# Editing a nanobody against a YCII-related domain-containing protein

The target is a YCII-related domain-containing protein from Rhodobacterales.

Target sequence: MIEKSIEIYYDVSTILHAPGGDLLAALEFRNDALEVIDAALEDAGAGEWEGAEIGTDPLTGAPEVNFGFAVDDFDLAEAIVRAAVADTPYVGIREIRRSEQGAPHYA

Starting nanobody, numbered sequentially along the chain: EVQLVESGGGLVEAGGSLRLSCVASGLTFSLSVMAWFRQVPGQEREFVSHIDISTGKTYYADSVKGRFTISRDNAKNAMYLQMNELKPDDTAVYYCAAVENLYSFSRRSDSGIFWGQGTQVTVSS

Modelled complex:
């Protein structure tokens, strides 16, 4: 069982030029970005999707989305993710967090 | 399966108040956000308010700020929309919505959102 994971975060308000309260647009962005990133990691055999969330940044209160992937190699997975989104609307990743604790898979 | 049931709609004179309720059942997984939308026939659904379940932060459309208040009662698995100073322009069907966290064991093609059936609010002048 892979214990390493990455979590990819976006600030929705900085990606969508609509007001930060547009929940449906954030949901669509989350699902579409997830599909692009998951396909790239799966094609490279570099990660497996664990879950996706929509919520707010606890520090700023701004709407955010995130996705989690189980990975074997942090550097490789991050490079694949950043390359996959580079020429897409999903280029504005705020942060990729690394975890080695085997946190509960979004359940 | 999560089911959302709205209630509390009705006919009210301008300047009046209503309190909408949304009761969730079948909660077997975590929700990210609960929200209210409204729709006038022939128009797209309009965002009204949402509450982030993990942080408790609330958001409101500009047209309702200061008049509407969203809240949740965890003990009753209920969400509320207190609507004060109602205007004829607030007339619409109000929908409760809930956004789920997605997990690897769920179908990715789902939108991740559940909708209630709606409750009519009519504000007479």
């Amino acid at each position: 069982m892979i214990e390493k994971s990455i979590e990819i975060y976006y600030d929705v308000s900085t990606i969508l030029h609509a007001p930060g309260g547009d929940l449906l647009a954030a949901l669509e962005f989350r699902n579409d970005a997830l599909e692009v990133i998951d396909a790239a990691l799966e094609d490279a055999g570099a990660g497996e999707w664990e879950g996706a969330e929509i919520g707010t940044d606890p520090l700023t209160g701004a709407p955010e989305v995130n996705f989690g992937f189980a990975v074997d190699d942090f550097d490789l997975a991050e490079a694949i993710v950043r390359a996959a989104v580079a020429d897409t609307p999903y280029v504005g990743i705020r942060e990729i967090r690394r975890s080695e604790q085997g946190a509960p898979h979004y359940a | 399966e999560v089911q959302l049931v709205e209630s509390g709609g009705g006919l009210v004179e301008a300047g009046g108040s209503l309190r909408l309720s949304c009761v969730a059942s079948g909660l077997t997984f975590s929700l990210s956000v609960m929200a209210w939308f409204r729709q006038v026939p022939g128009q797209e659904r309009e965002f009204v308010s949402h509450i982030d379940i993990s942080t408790g932060k609330t958001y409101y459309a500009d047209s309702v700020k200061g008049r509407f208040t969203i809240s949740r009662d965890n003990a009753k698995n209920a969400m509320y929309l207190q609507m004060n100073e109602l205007k004829p322009d607030d007339t619409a069907v109000y929908y409760c919505a809930a956004v789920e966290n997605l997990y690897s064991f769920s179908r990715r093609s789902d939108s991740g959102i559940f909708w209630g059936q709606g409750t009519q609010v009519t504000v007479s002048s």

All structures and rankings here are computed predictions, with no experimental confirmation.

## Round 1: Ser111 to Pro and Ile113 to Thr

With these two CDR3 edits, the binder ranks lower than the starting design, which remains the incumbent. Originally, the backbone of Ser111 hydrogen-bonds to target Asn31, and Ile113 rests against target Leu27. The variant cannot be placed reliably. Proline restricts the backbone and threonine brings a hydroxyl to a hydrophobic contact, so either could be responsible.

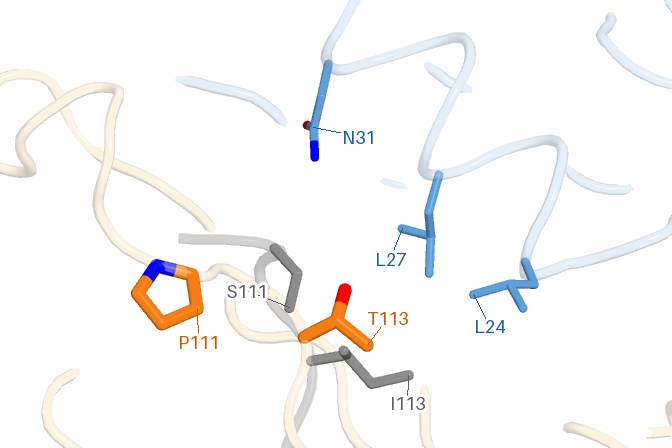
Ser111 to Pro and Ile113 to Thr, with old side chains in gray, new ones in orange, and target Leu24, Leu27 and Asn31 in blue. The close-ups each come from a single predicted structure, whose polar contacts are dashed; only those that persist from model to model count as bonds in the text.

## Round 2: Ser104 to Asn

This CDR3 edit ranks about level with the incumbent and is not kept. Ser104 lies against target Trp49 and Glu50, pairing backbones with the latter. Asparagine retains only the Trp49 contact, but binder Arg107 now meets Trp49 and forms a salt bridge with target Asp38. The gains may offset the losses.

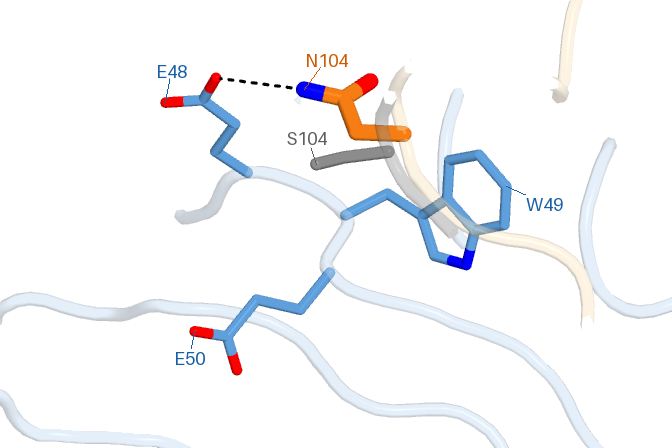
Ser104 to Asn beside target Glu48, Trp49 and Glu50.

## Round 3: Asp52 to Ser

Serine at this CDR2 position leaves the ranking essentially unchanged, and the incumbent stays. Asp52 touches and hydrogen-bonds to target Thr56, whereas the shorter serine makes no consistent contact with the target. That hydrogen bond therefore seems dispensable in this design.

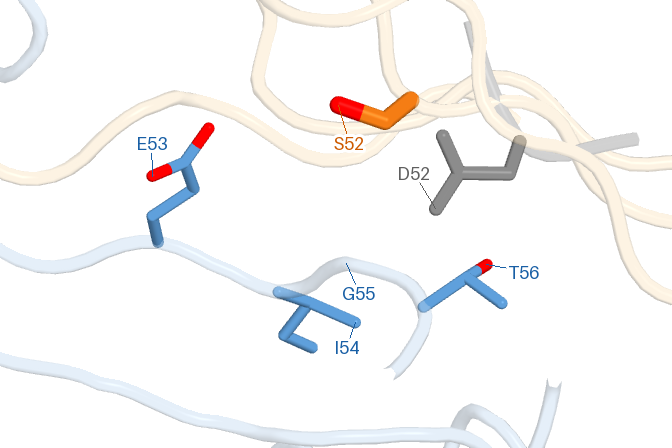
Asp52 to Ser near target Ile54, Gly55 and Thr56.

## Round 4: Leu102 to Pro and Ser106 to Ile

The design carrying this CDR3 pair ranks lower and is dropped. Leu102 nestles among target Arg30, Trp49 and Ala52 and shares a backbone hydrogen bond with Ala52, while Ser106 only grazes Trp49. No dependable binding arrangement emerges for the variant. Losing leucine's fit is a plausible cause, and proline also lacks an amide hydrogen for backbone pairing, but Ile106 may contribute.

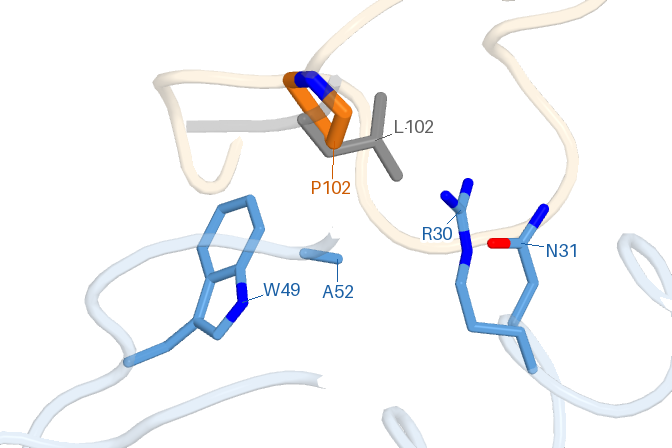
Leu102 to Pro among target Arg30, Asn31, Trp49 and Ala52.

## Round 5: Asp52 to Thr

Threonine ranks roughly even with the incumbent, so the binder keeps Asp52. The new side chain preserves a hydrogen bond to target Thr56 and shifts its packing to target Gly55. As with serine, removing the negative charge appears to cost little.

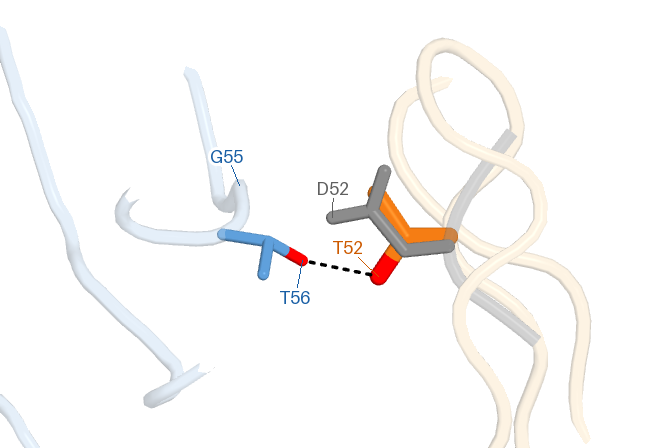
Asp52 to Thr beside target Gly55 and Thr56.

## Round 6: Asn101 to Leu and Leu102 to Ile

Together, these neighboring CDR3 edits rank lower and are discarded. In the incumbent, Asn101 contacts target Glu53 and Leu102 sits against target Arg30, Trp49 and Ala52. The variant's position on the target is uncertain. Leucine at 101 would put a nonpolar group beside an acid, and isoleucine at 102 branches closer to the backbone than leucine. Either might disturb the loop's fit along the target strand.

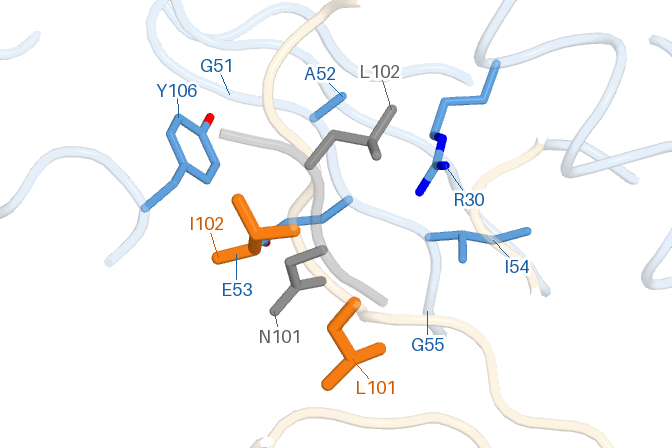
Asn101 to Leu and Leu102 to Ile, overlaid on the earlier design's pose, with target Arg30, Ala52, Glu53 and Ile54.

## Round 7: Lys57 to Thr

This CDR2 edit ranks higher and gives a new incumbent. Lys57 leans on target Gly61, while threonine merely brushes target Asp57, Pro58 and Gly61. Nearby, binder His50 gains a hydrogen bond to the Gly61 backbone and binder Tyr59 reaches target Gly21, although binder Leu102 loses its packing against target Ala52. Removing the long, flexible lysine may let its neighbors settle closer to the target.

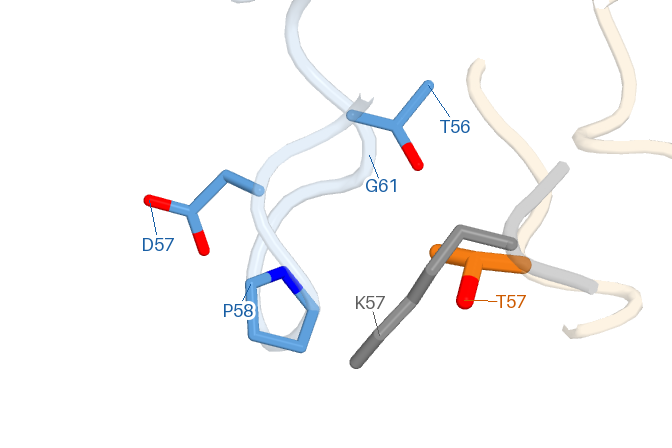
Lys57 to Thr near target Thr56, Asp57, Pro58 and Gly61.

## Round 8: Asp52 to Asn and Tyr103 to Ile

The combination ranks about the same as the incumbent and is not adopted. Asn52 reproduces aspartate's contacts with target Thr56, and Ile103 in CDR3 meets target Tyr106 as tyrosine does. Binder Ser30 and Asn101 gain hydrogen bonds to the backbones of target Ala107 and Tyr106, respectively, and binder Val33 reaches target Ile54. Extra contacts evidently do not guarantee a higher rank.

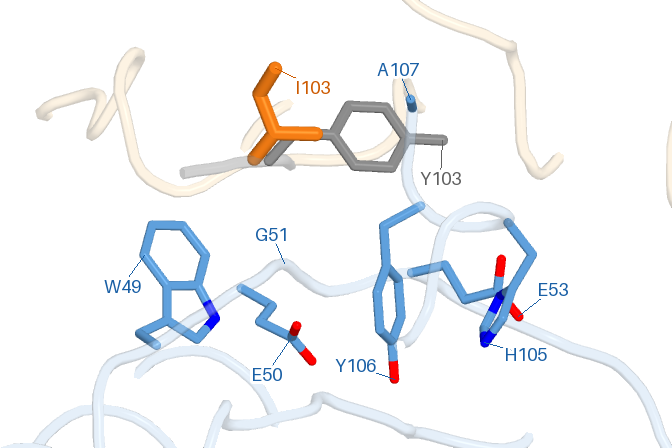
Tyr103 to Ile with target Trp49, Glu53, His105 and Tyr106.

## Round 9: Ser54 to Gly and Tyr103 to Phe

A higher rank follows these edits, and both pass into the incumbent. Neither serine nor glycine at CDR2 position 54 holds a contact with the target, and Phe103 keeps the existing contact with target Tyr106. The contacts thus leave the gain unexplained. Glycine might ease a turn, or the ring might fit better without its hydroxyl, but the two edits are not tested separately.

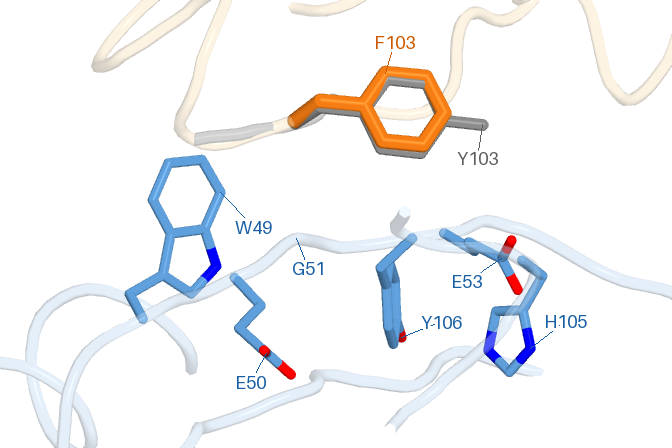
Tyr103 to Phe with target Trp49, Glu53, His105 and Tyr106.

## Round 10: His50 to Val

Valine at this CDR2 position ranks far lower and is rejected. His50 hydrogen-bonds to the backbone of target Gly61 and lies against target Pro63. With valine, the prediction no longer settles on a credible complex. Valine is shorter and has no polar side-chain group, which suggests that histidine's reach, its hydrogen bond or both help seat the binder.

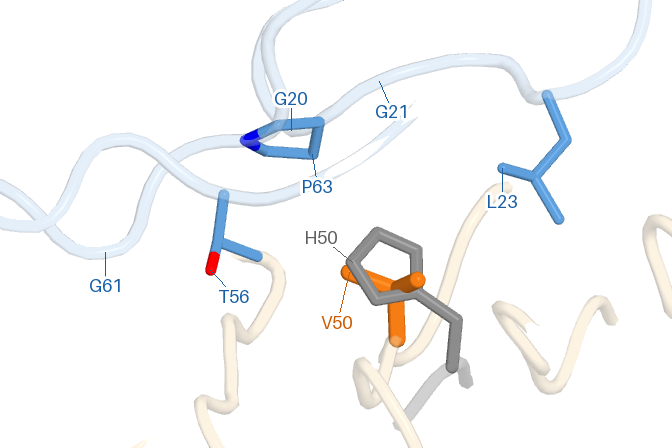
His50 to Val near target Leu23, Thr56, Gly61 and Pro63.

## Round 11: Phe103 to Ile and Phe105 to Tyr

This CDR3 pair ranks lower, leaving the incumbent in place. Phe103 contacts target Tyr106, but Ile103 instead meets target Arg30, Trp49 and Ala52 and pairs backbones with Ala52, the role binder Leu102 plays in the starting design. The light touch of binder residue 105 moves from target Tyr106 to Trp49 and Glu50, and binder Asn101 loses its packing against target Glu53. The loop appears to slip by a residue. Since Ile103 is tolerated in round 8, isoleucine alone may not be the cause.

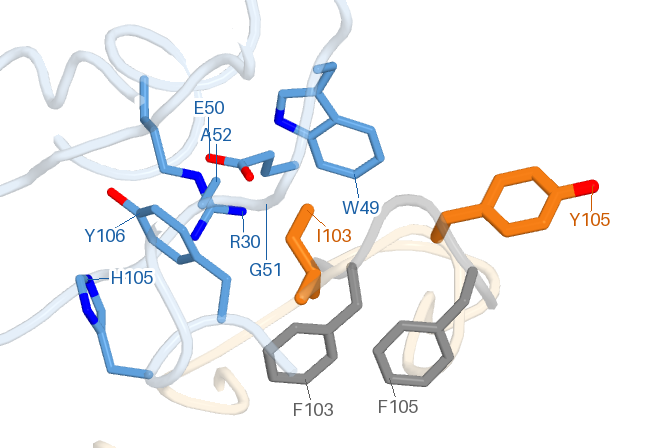
Phe103 to Ile and Phe105 to Tyr with target Arg30, Trp49, Ala52 and Tyr106.

## Round 12: Asn101 to Asp and Phe105 to Trp

The incumbent holds, because these CDR3 edits rank lower. Asn101 hydrogen-bonds to target Glu53, whereas aspartate loses that bond and puts a negative charge beside the glutamate. Tryptophan at 105, like phenylalanine, only skims target Tyr106. Charge repulsion is the likelier explanation, though the larger ring cannot be excluded.

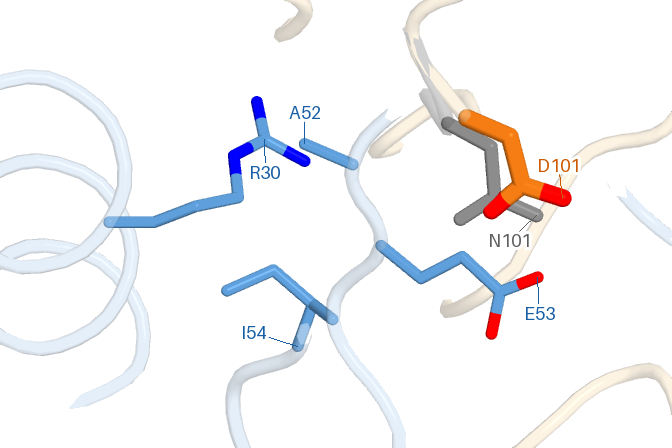
Asn101 to Asp beside target Arg30, Ala52, Glu53 and Ile54.

## Round 13: Arg107 to Tyr and Ile113 to Val

With both CDR3 edits, the design ranks higher and becomes the incumbent. Arg107 has only a glancing contact with target Trp49, and tyrosine makes no lasting contact at all. Val113 maintains isoleucine's contact with target Leu27, staying nonpolar where the similarly shaped threonine of round 1 does not. The contacts reveal neither why the rank rises nor which edit matters.

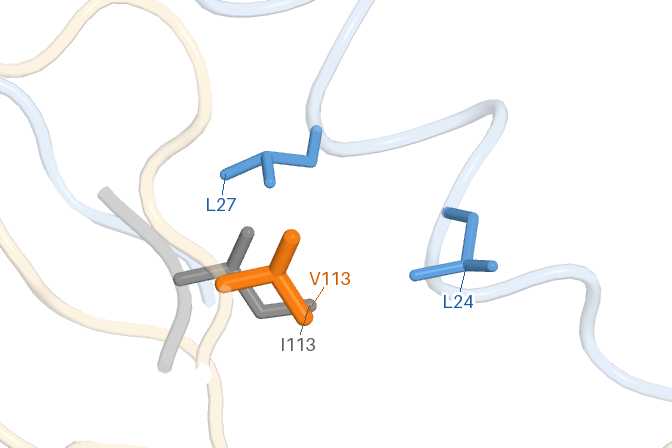
Ile113 to Val beside target Leu24 and Leu27.

## Round 14: Asp52 to Gly

Glycine ranks far lower, and Asp52 stays. Aspartate here hydrogen-bonds to both the side chain and backbone of target Thr56, which glycine hardly reaches. Binder Ser32, Glu100 and Ser104 also lose hydrogen bonds to target Ile54, Arg30 and Glu50, respectively, despite new contacts from binder His50 and Thr57.

Serine loses the Thr56 contact without penalty in round 3, so that loss is an incomplete explanation. Glycine may loosen CDR2 and shift the wider interface, or the intervening edits may make this position more sensitive.

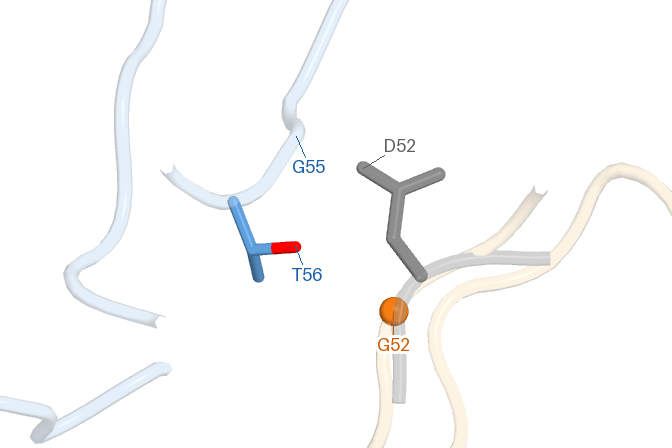
Asp52 to Gly beside target Gly55 and Thr56.

## Round 15: Phe103 to Ser and Asp110 to Thr

These CDR3 edits rank much lower and are set aside. Phe103 rests on target Tyr106, while serine makes only faint contacts with it and with target Trp49, Glu50 and Gly51. Residue 110 grazes target Asn31 in both designs. Binder Glu100, Asn101 and Ser104 lose hydrogen bonds to target Arg30, Ile54 and Glu50, respectively. A bulky side chain at 103 may brace the loop, though Thr110 could share the blame.

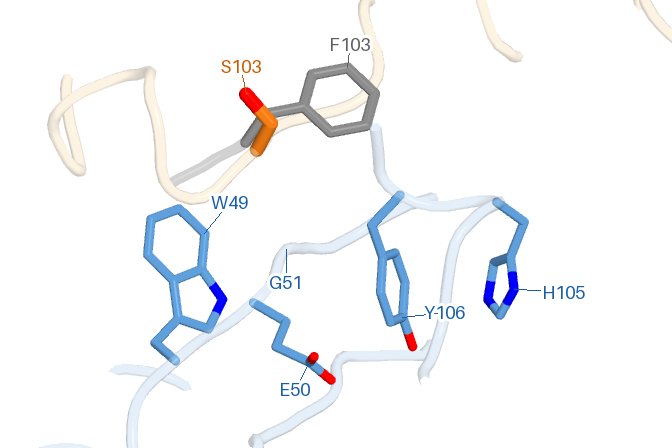
Phe103 to Ser with target Trp49, Glu50, Gly51 and Tyr106.

## Round 16: Tyr59 to Phe and Asn101 to Gln

The pair ranks lower than the incumbent and is not retained. Phe59 in CDR2 preserves tyrosine's contacts with target Gly20, Gly21 and Gly61. Gln101 keeps asparagine's contacts with target Glu53 and Ile54 and adds a hydrogen bond to target Arg30. Meanwhile, binder Val33 gains contact with Ile54, but binder Ser32 loses its hydrogen bond to that residue's backbone. This mixed exchange does not clearly account for the drop.

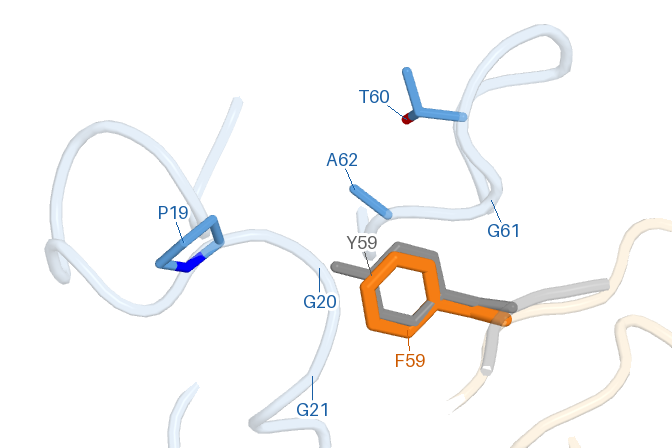
Tyr59 to Phe near target Gly20, Gly21, Thr60 and Gly61.

## The final design

The best design comes from round 13 and carries Ser54 to Gly, Lys57 to Thr, Tyr103 to Phe, Arg107 to Tyr and Ile113 to Val. It ranks far higher than the starting nanobody, and its interface is predicted with confidence.

Final sequence: EVQLVESGGGLVEAGGSLRLSCVASGLTFSLSVMAWFRQVPGQEREFVSHIDIGTGTTYYADSVKGRFTISRDNAKNAMYLQMNELKPDDTAVYYCAAVENLFSFSYRSDSGVFWGQGTQVTVSS

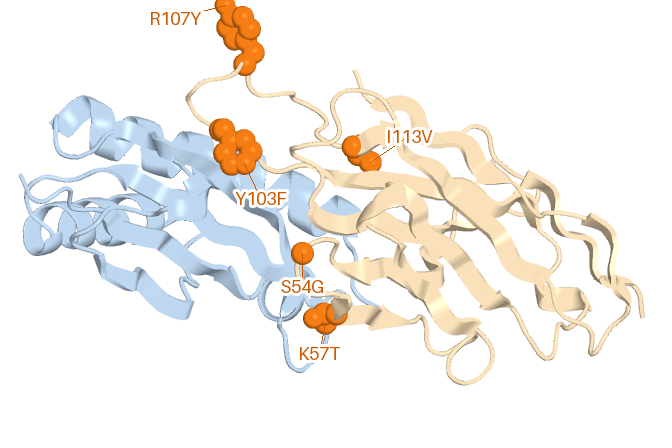
The whole final complex, with the target in pale blue, the binder in pale orange and side chains that differ from the start as orange spheres.

## What this target wants from a binder

The predictions favor a CDR3 that runs along the target strand from Trp49 to Ile54, with binder Leu102 and Ser104 pairing backbones with target Ala52 and Glu50. The preferred designs have asparagine at 101 beside target Glu53, leucine at 102 against target Arg30 and Trp49, and a bulky residue such as phenylalanine at 103 against target Tyr106. Evidence at these three positions comes from paired edits.

In CDR2, the predictions favor histidine at 50 for target Gly61 and Pro63, and threonine over lysine at 57. Position 52, facing target Thr56, accepts several small polar side chains. The target's helical Leu23, Leu24 and Leu27 are covered by hydrophobic binder residues Val33, Phe37, Val99, Val113 and Trp115, of which only position 113 is varied.

The clearest edits to avoid are valine at binder position 50 and glycine at 52. With less certainty, the predictions also disfavor proline at 102 or 111, an acid at 101, and small polar residues at 103 or 113.